Scientist: An arginine on a target strand meets a glutamate, a serine and aromatic rings from our nanobody. The target is an antirepressor protein C-terminal domain-containing protein from Gammaproteobacteria.

Its sequence is: MNAPQRPQPPRVLGQRYTLQEAAALLGTGRNTLCKRLRELGMLDASNVATRPHTSTGRLVVELKAYENPGLGAERPYGKTLVTERGLLYIANRLNIRIQREAANDG

The starting nanobody is: EVQLVESGGGLVQPGGSLTLSCAASGFNHYMESAAWYRQAPGKKRELVAFIPPNGYTLYMDSVKGRFTISRDNAKNSVYLQMNSLRAEDTAVYYCAAWWEGNPPFSWGQGTLVTVSS

The predicted pose of the binder on its target:
Amino acid sequence: MNAPQRPQPPRVLGQRYTLQEAAALLGTGRNTLCKRLRELGMLDASNVATRPHTSTGRLVVELKAYENPGLGAERPYGKTLVTERGLLYIANRLNIRIQREAANDG
Amino acid sequence: EVQLVESGGGLVQPGGSLTLSCAASGFNHYMESAAWYRQAPGKKRELVAFIPPNGYTLYMDSVKGRFTISRDNAKNSVYLQMNSLRAEDTAVYYCAAWWEGNPPFSWGQGTLVTVSS
Repeated sequence: MNAPQRPQPPRVLGQRYTLQEAAALLGTGRNTLCKRLRELGMLDASNVATRPHTSTGRLVVELKAYENPGLGAERPYGKTLVTERGLLYIANRLNIRIQREAANDG
Repeated sequence: EVQLVESGGGLVQPGGSLTLSCAASGFNHYMESAAWYRQAPGKKRELVAFIPPNGYTLYMDSVKGRFTISRDNAKNSVYLQMNSLRAEDTAVYYCAAWWEGNPPFSWGQGTLVTVSS
């Protein structure tokens, strides 16, 4: 019996990491991770997740509006979050071990 | 001076569908991003859907899977397809758009959607 090479995604409802949290779990800095993800085509130039990776559930984009302390609404933006499935995928693509103890400090 | 004109609203039964349109008049420029907002009676205007410059559409959680925003730059227009409408979707809907060169943002008069059994 051969197990599939592709790991089954864990069912972790509500588990979402910021890019900074994901970087800590991967033993790197946020800016370094974002650069690598842009090179892989997972983020666009504004660090917003691209459709192939949101469609597969690896990344999620949260719709955000800027707070407007003095004036009307500003242009909205998308905030990229990394799911557990996405973290496993990224770790595999970058050949990095996930460091769970480091994330508990964030 | 960009004028935004919303249309397509009306009275619809729960579970029904409507397509809203928004057209910019007065000039043709590349539309970098667009959004739909809504304002229910007694509530603040809230963001419903957004097209960022990369074209990847985003939605508030309560409409995800039911609403679809799209745009047509050749017509300088934005659309909102609304399916599986619910009473809580009753509101005046407004579009917003941001063009290259960043002209000032302006609101249109909106289009009323009423969902009632």

How do they fit together?

Colleague: Every structure and binding outcome here comes from computation rather than experiment. Numbering runs sequentially along each chain, without an antibody scheme. That arginine, Arg75, forms a salt bridge with binder Glu32 and a hydrogen bond with Ser33. Binder Phe50 and Trp98 lie against it and neighbouring Pro76, while binder Leu47, Phe50 and Leu58 gather around target Leu63.

Scientist: The variant with Y56K, L58I and Y59L is predicted to bind about as well as the start. True or false?

Colleague: False; it is predicted to bind worse. In CDR2, Tyr56 originally rests against target Arg51, Leu58 covers target Val61 and Leu63, and Tyr59 grazes that leucine. The variant cannot be placed reliably, and no single swap can be blamed.

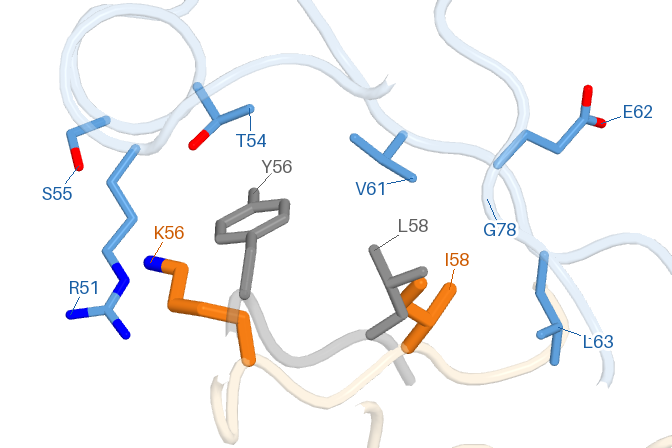
L58I and Y56K, with old side chains gray, new ones orange and target residues, including Arg51, Val61 and Leu63, blue. Each close-up shows one of several predicted models, with close polar atoms joined by dashes; the description keeps to bonds found in a majority of the models.

Scientist: Would Y59K alone be expected to lose grip?

Colleague: Yes, its predicted grip loosens. Binder Tyr59 only brushes target Leu63, yet with lysine there is no dependable binding arrangement. So slight a contact does not explain the loss.

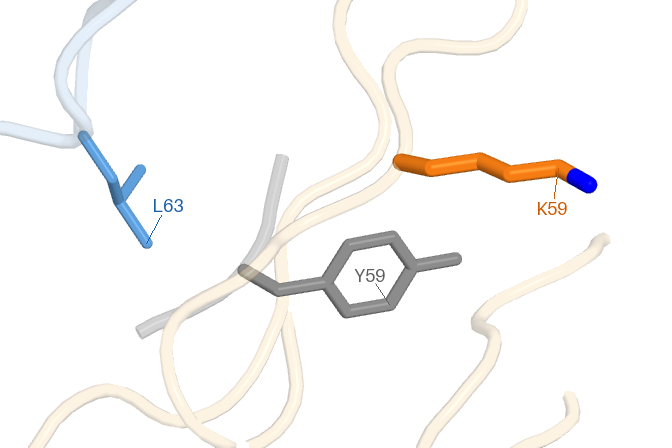
Y59K beside target Leu63.

Scientist: Do W98I and F105A together favour or disfavour modelled binding?

Colleague: They favour it in the predictions, and this variant becomes the parent sequence for subsequent swaps. In CDR3, Ile98 keeps tryptophan's contacts with target Arg75 and Pro76, while position 105 has no steady contact either way. Binder Asn54 gains a hydrogen bond to target Ala49's backbone, binder Gly55's backbone bonds to target Arg51, and binder Met60 meets target Leu63, although Tyr56 leaves the arginine. Less CDR3 bulk may let the whole face settle better.

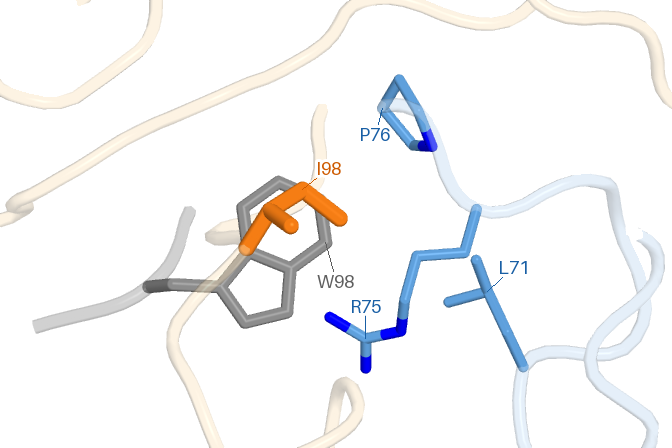
W98I with target Leu71, Arg75 and Pro76.

Scientist: Is Y56W predicted to bind less or more avidly than that parent sequence?

Colleague: Far less avidly, as modelled. Binder Tyr56 now sits against target Thr54 and Val61, and the tryptophan variant has no convincing placement. Its larger ring system probably needs more room than this spot offers.

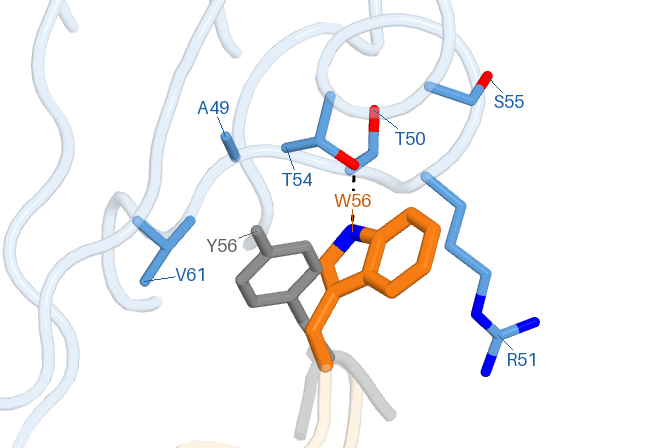
Y56W with target Arg51, Thr54 and Val61.

Scientist: Do Y56N, Y59F and P104D weaken or strengthen the computed grip?

Colleague: They greatly weaken the computed grip, leaving the complex uncertain. Polar asparagine replaces the ring beside target Thr54 and Val61, binder position 59 loses its hydroxyl, and a charge replaces CDR3's Pro104 against target Leu71. Losing nonpolar contact is a plausible cause.

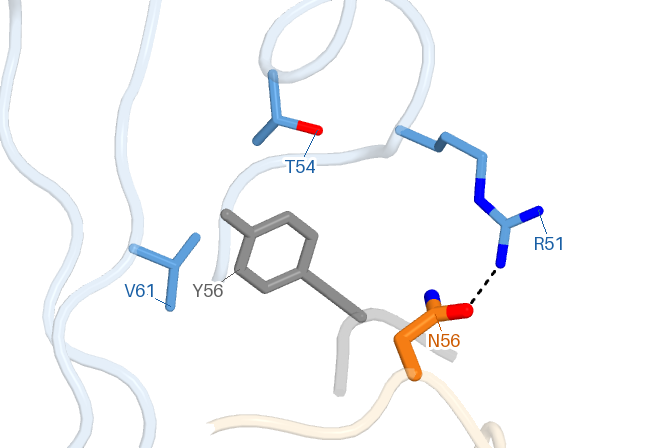
Y56N with target Arg51, Thr54 and Val61.

Scientist: N54L with L58A leaves predicted binding about equal. True or false?

Colleague: False; predicted binding is far worse, with no trustworthy fit. Binder Asn54 hydrogen-bonds to target Asp44 and the backbone of Val48 and Ala49, which a leucine side chain cannot do. Alanine at binder position 58 offers little to cover target Val61 and Leu63. Either loss could matter.

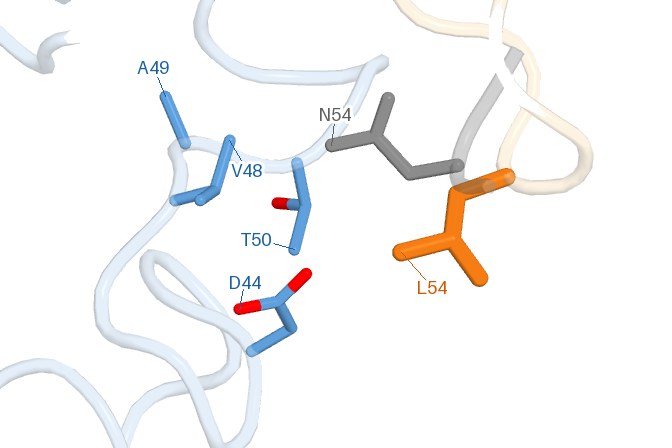
N54L with target Asp44, Val48, Ala49 and Thr50.

Scientist: If F50M were made, should we expect it to lose grip?

Colleague: Yes, a looser grip is expected. CDR2's Phe50 nestles against target Leu63, Pro76 and Tyr77, whereas the methionine variant's placement is unclear. A flexible chain may fill that patch less well than a broad, rigid ring.

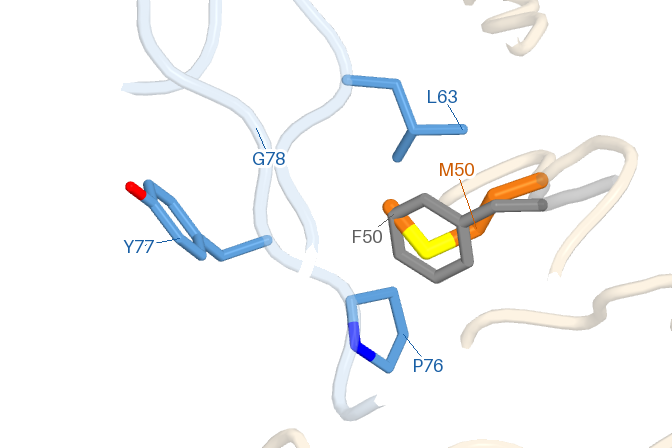
F50M with target Leu63, Pro76 and Tyr77.

Scientist: Comment on whether P52F, L58E and I98W favour or disfavour predicted binding.

Colleague: They disfavour predicted binding. The binder shifts: where Pro52 skims target Val48, Phe52 spreads across Val48, Val61, Leu63, Tyr77 and Gly78. Binder Trp98 spans target Ala73 through Pro76, and binder Glu32 regains its salt bridge. However, binder position 58 loses target Val61, Phe50 loses target Tyr77, and Met60 loses target Leu63. The new contacts apparently fail to repay the disturbed packing.

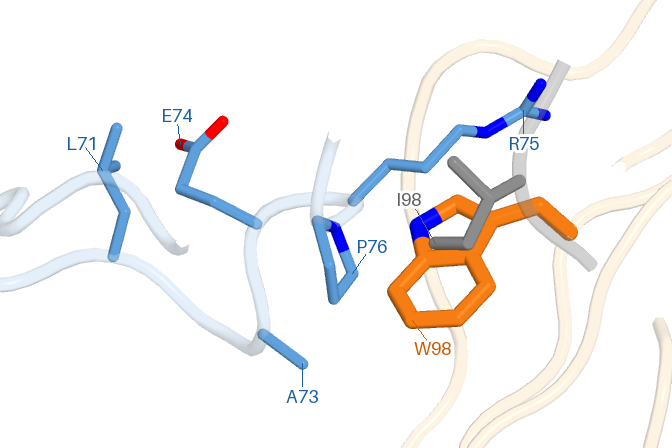
I98W with target Ala73, Glu74, Arg75 and Pro76.

Scientist: With Y30S and G55D, is modelled binding less or more avid?

Colleague: About equally avid in the model, so the parent sequence stays. CDR1 position 30 has no lasting target contact either way. Binder Asp55 keeps glycine's hydrogen bond to target Arg51, plausibly because it uses the backbone, and binder Asn102 adds a backbone bond to target Arg75.

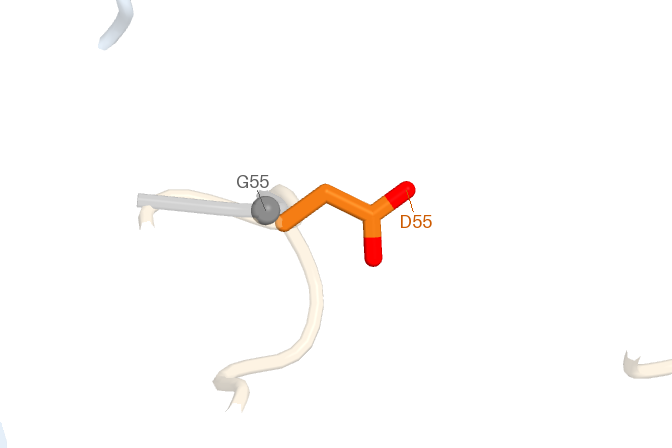
G55D, with no target residue near enough to draw.

Scientist: Does Y56V weaken or strengthen the predicted grip?

Colleague: It greatly strengthens the predicted grip and enters the parent sequence. Binder Tyr56 presses against target Thr54 and Val61, whereas valine only brushes target Ala49, Arg51 and Thr54. Added contact therefore cannot explain the gain. Given the tryptophan result, and the variants containing lysine or asparagine, I infer that this spot prefers something compact and nonpolar.

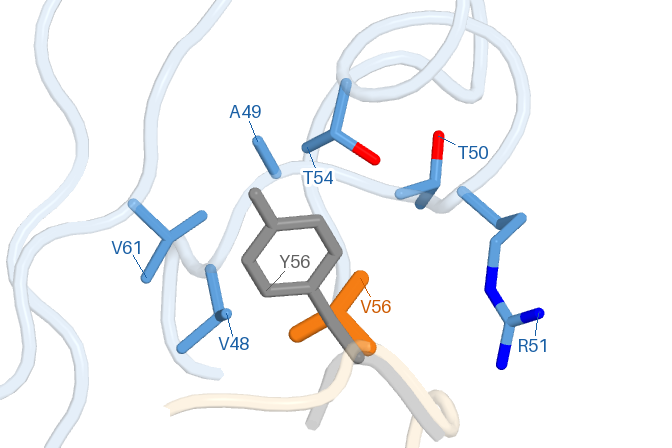
Y56V with target Ala49, Arg51, Thr54 and Val61.

Scientist: The G55E, N102Y and P103Y variant matches this parent sequence in predicted binding. True or false?

Colleague: False; it is predicted to bind far worse. Binder Glu55 retains the backbone bond to target Arg51. In CDR3, Tyr102 loses asparagine's faint contact with target Arg75, while Tyr103 leans on target Leu71 and Arg75, replacing a lightly touching proline. Binder Ile98 loses that arginine and Trp107 loses that leucine, suggesting the added bulk displaces useful contacts.

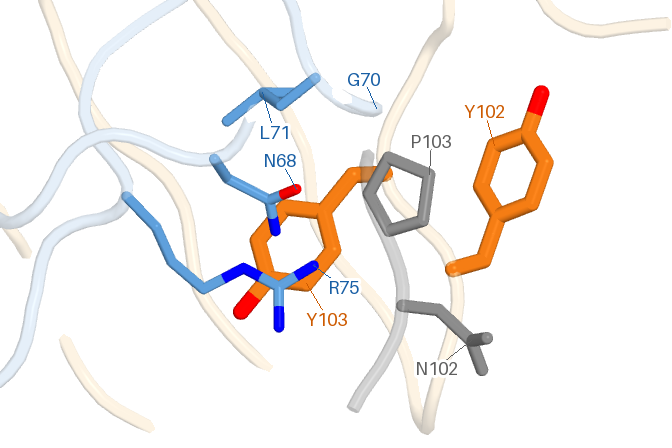
P103Y and N102Y with target Gly70, Leu71 and Arg75.

Scientist: Would L58K with N102D be expected to lose grip?

Colleague: Yes, the modelled grip loosens sharply, and no reliable complex emerges. Binder Leu58 covers target Val61 and Leu63, while Asn102 merely skims target Arg75. Putting lysine's charge on a hydrophobic patch seems the likelier problem, though the swaps are not separated.

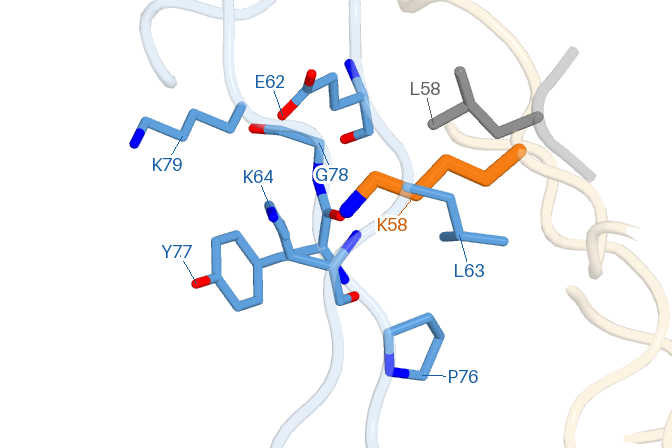
L58K with target Leu63, Pro76 and Tyr77.

Scientist: Do F50V and N102E favour or disfavour computed binding?

Colleague: They strongly disfavour computed binding, and the variant's placement is unresolved. Valine is probably too short to replace binder Phe50 against target Leu63, Pro76 and Tyr77. An acid at binder position 102 might seem suited to nearby target Arg75, but it does not rescue this pair.

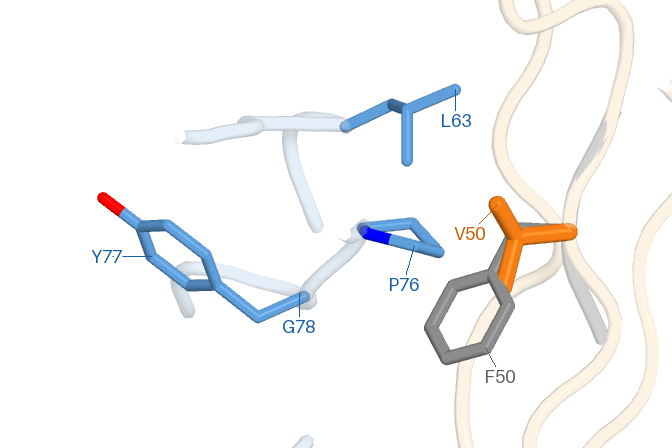
F50V with target Leu63, Pro76 and Tyr77.

Scientist: Is the L58Y and G101Y variant predicted to bind less or more avidly?

Colleague: Far less avidly, by prediction, with no credible fit. Large rings replace binder Leu58, against target Val61 and Leu63, and binder Gly101, at the edge of target Arg75. The first could crowd the patch, and the second could restrict how CDR3 bends.

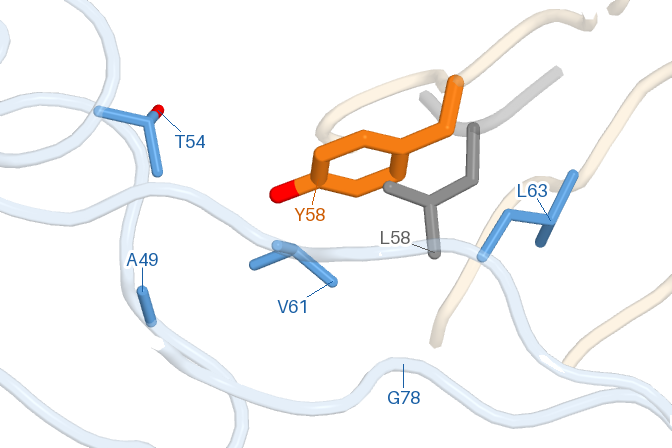
L58Y with target Thr54, Val61 and Leu63.

Scientist: Do P53I, N54S and N102S weaken or strengthen the modelled grip?

Colleague: They strengthen the modelled grip, and all join the parent sequence. Binder Ser54 bonds through its backbone to target Asp44, keeps the bond to target Ala49's backbone, and fits against target Asp44, Val48 and Thr50, although asparagine's bond to Val48 goes. Binder Ile53 now grazes target Asp44, Pro52 settles onto target Val48, and position 102 still skims target Arg75. CDR2 may seat more closely, but no swap earns sole credit.

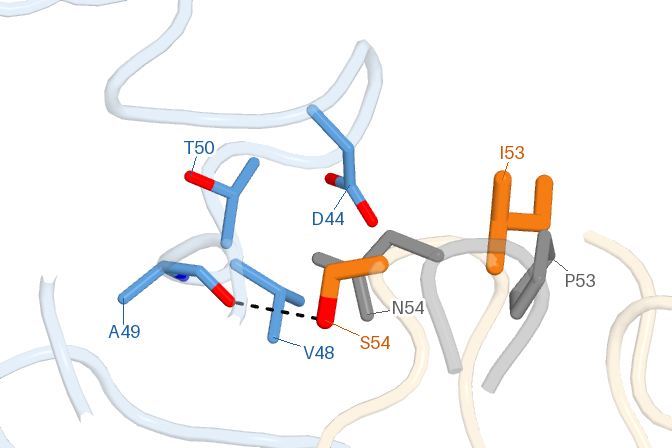
N54S and P53I with target Asp44, Val48, Ala49 and Thr50.

Scientist: L58E with I98Y leaves predicted binding about unchanged. True or false?

Colleague: False; predicted binding is far worse. The nanobody adopts a different orientation. Its residue 58 leaves target Val61 and Leu63 for a salt bridge with target Arg16, and residue 98 moves from target Arg75 and Pro76 to Val48, Val61 and Leu63. The new charge pair apparently cannot replace the earlier hydrophobic fit.

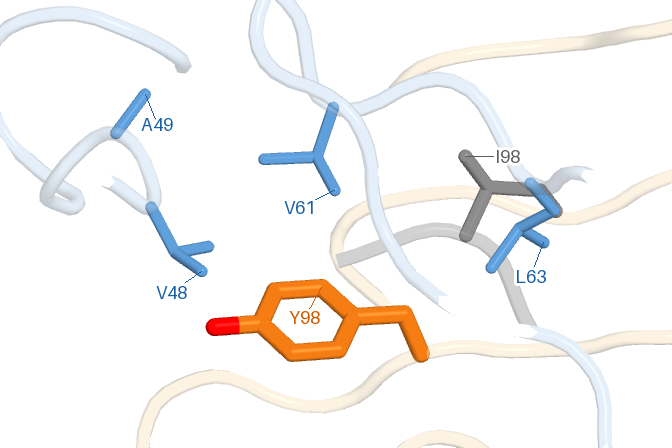
I98Y with target Val48, Val61 and Leu63.

Scientist: Would a variant with V56Y, Y59W and P104Y be expected to lose grip?

Colleague: Yes, its predicted grip is far looser, and its position uncertain. Bigger side chains replace binder Val56 against target Thr54 and Val61, Tyr59 near target Leu63, and Pro104 against target Gly70. This agrees with valine's earlier advantage over tyrosine, although the other swaps may contribute.

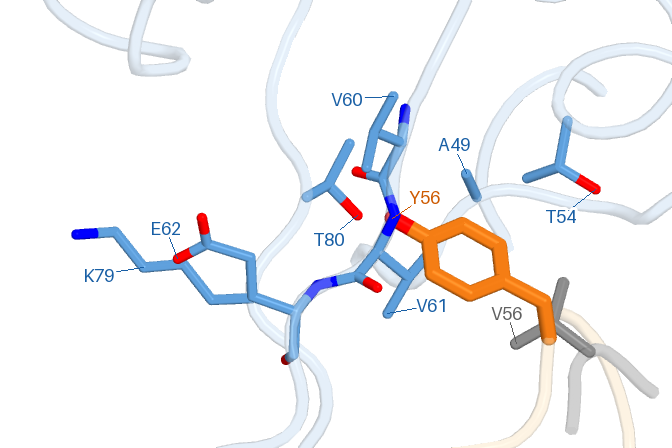
V56Y with target Ala49, Thr54 and Val61.

Scientist: Do S54L, G55D and Y59W favour or disfavour modelled binding?

Colleague: They heavily disfavour modelled binding. Binder Leu54 keeps only target Thr50, losing serine's hydrogen bonds, and Asp55 loses the backbone bond to target Arg51. Binder position 59 still grazes target Leu63, and Ala105 gains contact with target Leu71. Since G55D is tolerated in an earlier variant, I suspect leucine unseats the loop, though Y59W is not cleared.

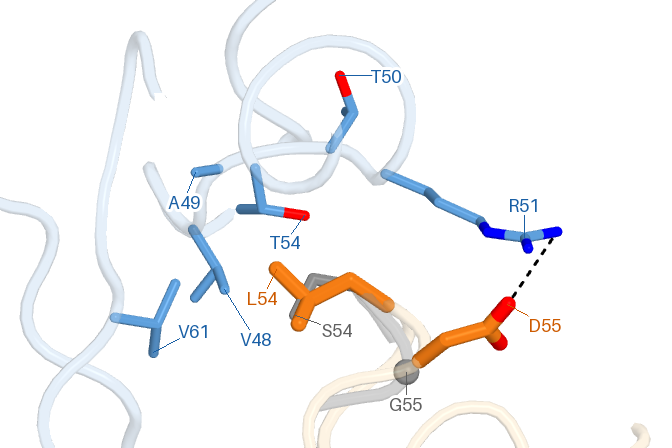
S54L and G55D with target Ala49, Thr50 and Arg51.

Scientist: Which variant ranks highest overall?

Colleague: The one carrying P53I, N54S, Y56V, W98I, N102S and F105A. It is predicted to bind far better than the start, with a confidently modelled interface.

Its sequence is: EVQLVESGGGLVQPGGSLTLSCAASGFNHYMESAAWYRQAPGKKRELVAFIPISGVTLYMDSVKGRFTISRDNAKNSVYLQMNSLRAEDTAVYYCAAIWEGSPPASWGQGTLVTVSS

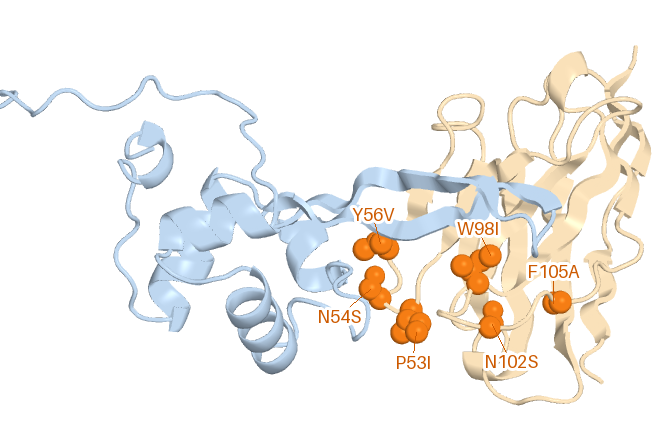
The whole final complex, with the target pale blue, the binder pale orange and side chains that differ from the start as orange spheres.

Scientist: What does this target want from a binder?

Colleague: The predictions favour a hydrophobic centre, with binder Leu47, aromatic Phe50, Leu58 and Met60 around target Leu63, and compact Val56 against target Thr54 and Val61. They favour a small polar residue at binder position 54, with CDR2 hydrogen bonds to target Asp44, Ala49 and Arg51. Target Arg75 takes aliphatic packing from binder Ile98 and a backbone bond from Trp99.

The framework adds contacts that no swap tests: Tyr37 hydrogen-bonds to target Glu74's backbone, Lys44 pairs with target Glu67, and Trp107 holds target Leu71.

In the binder, the predictions argue against large rings at 56, losing the ring at 50, and lysine at 59. Less directly, since those swaps come in groups, they discourage charge or a different size at 58, leucine at 54, and extra aromatic bulk in CDR3.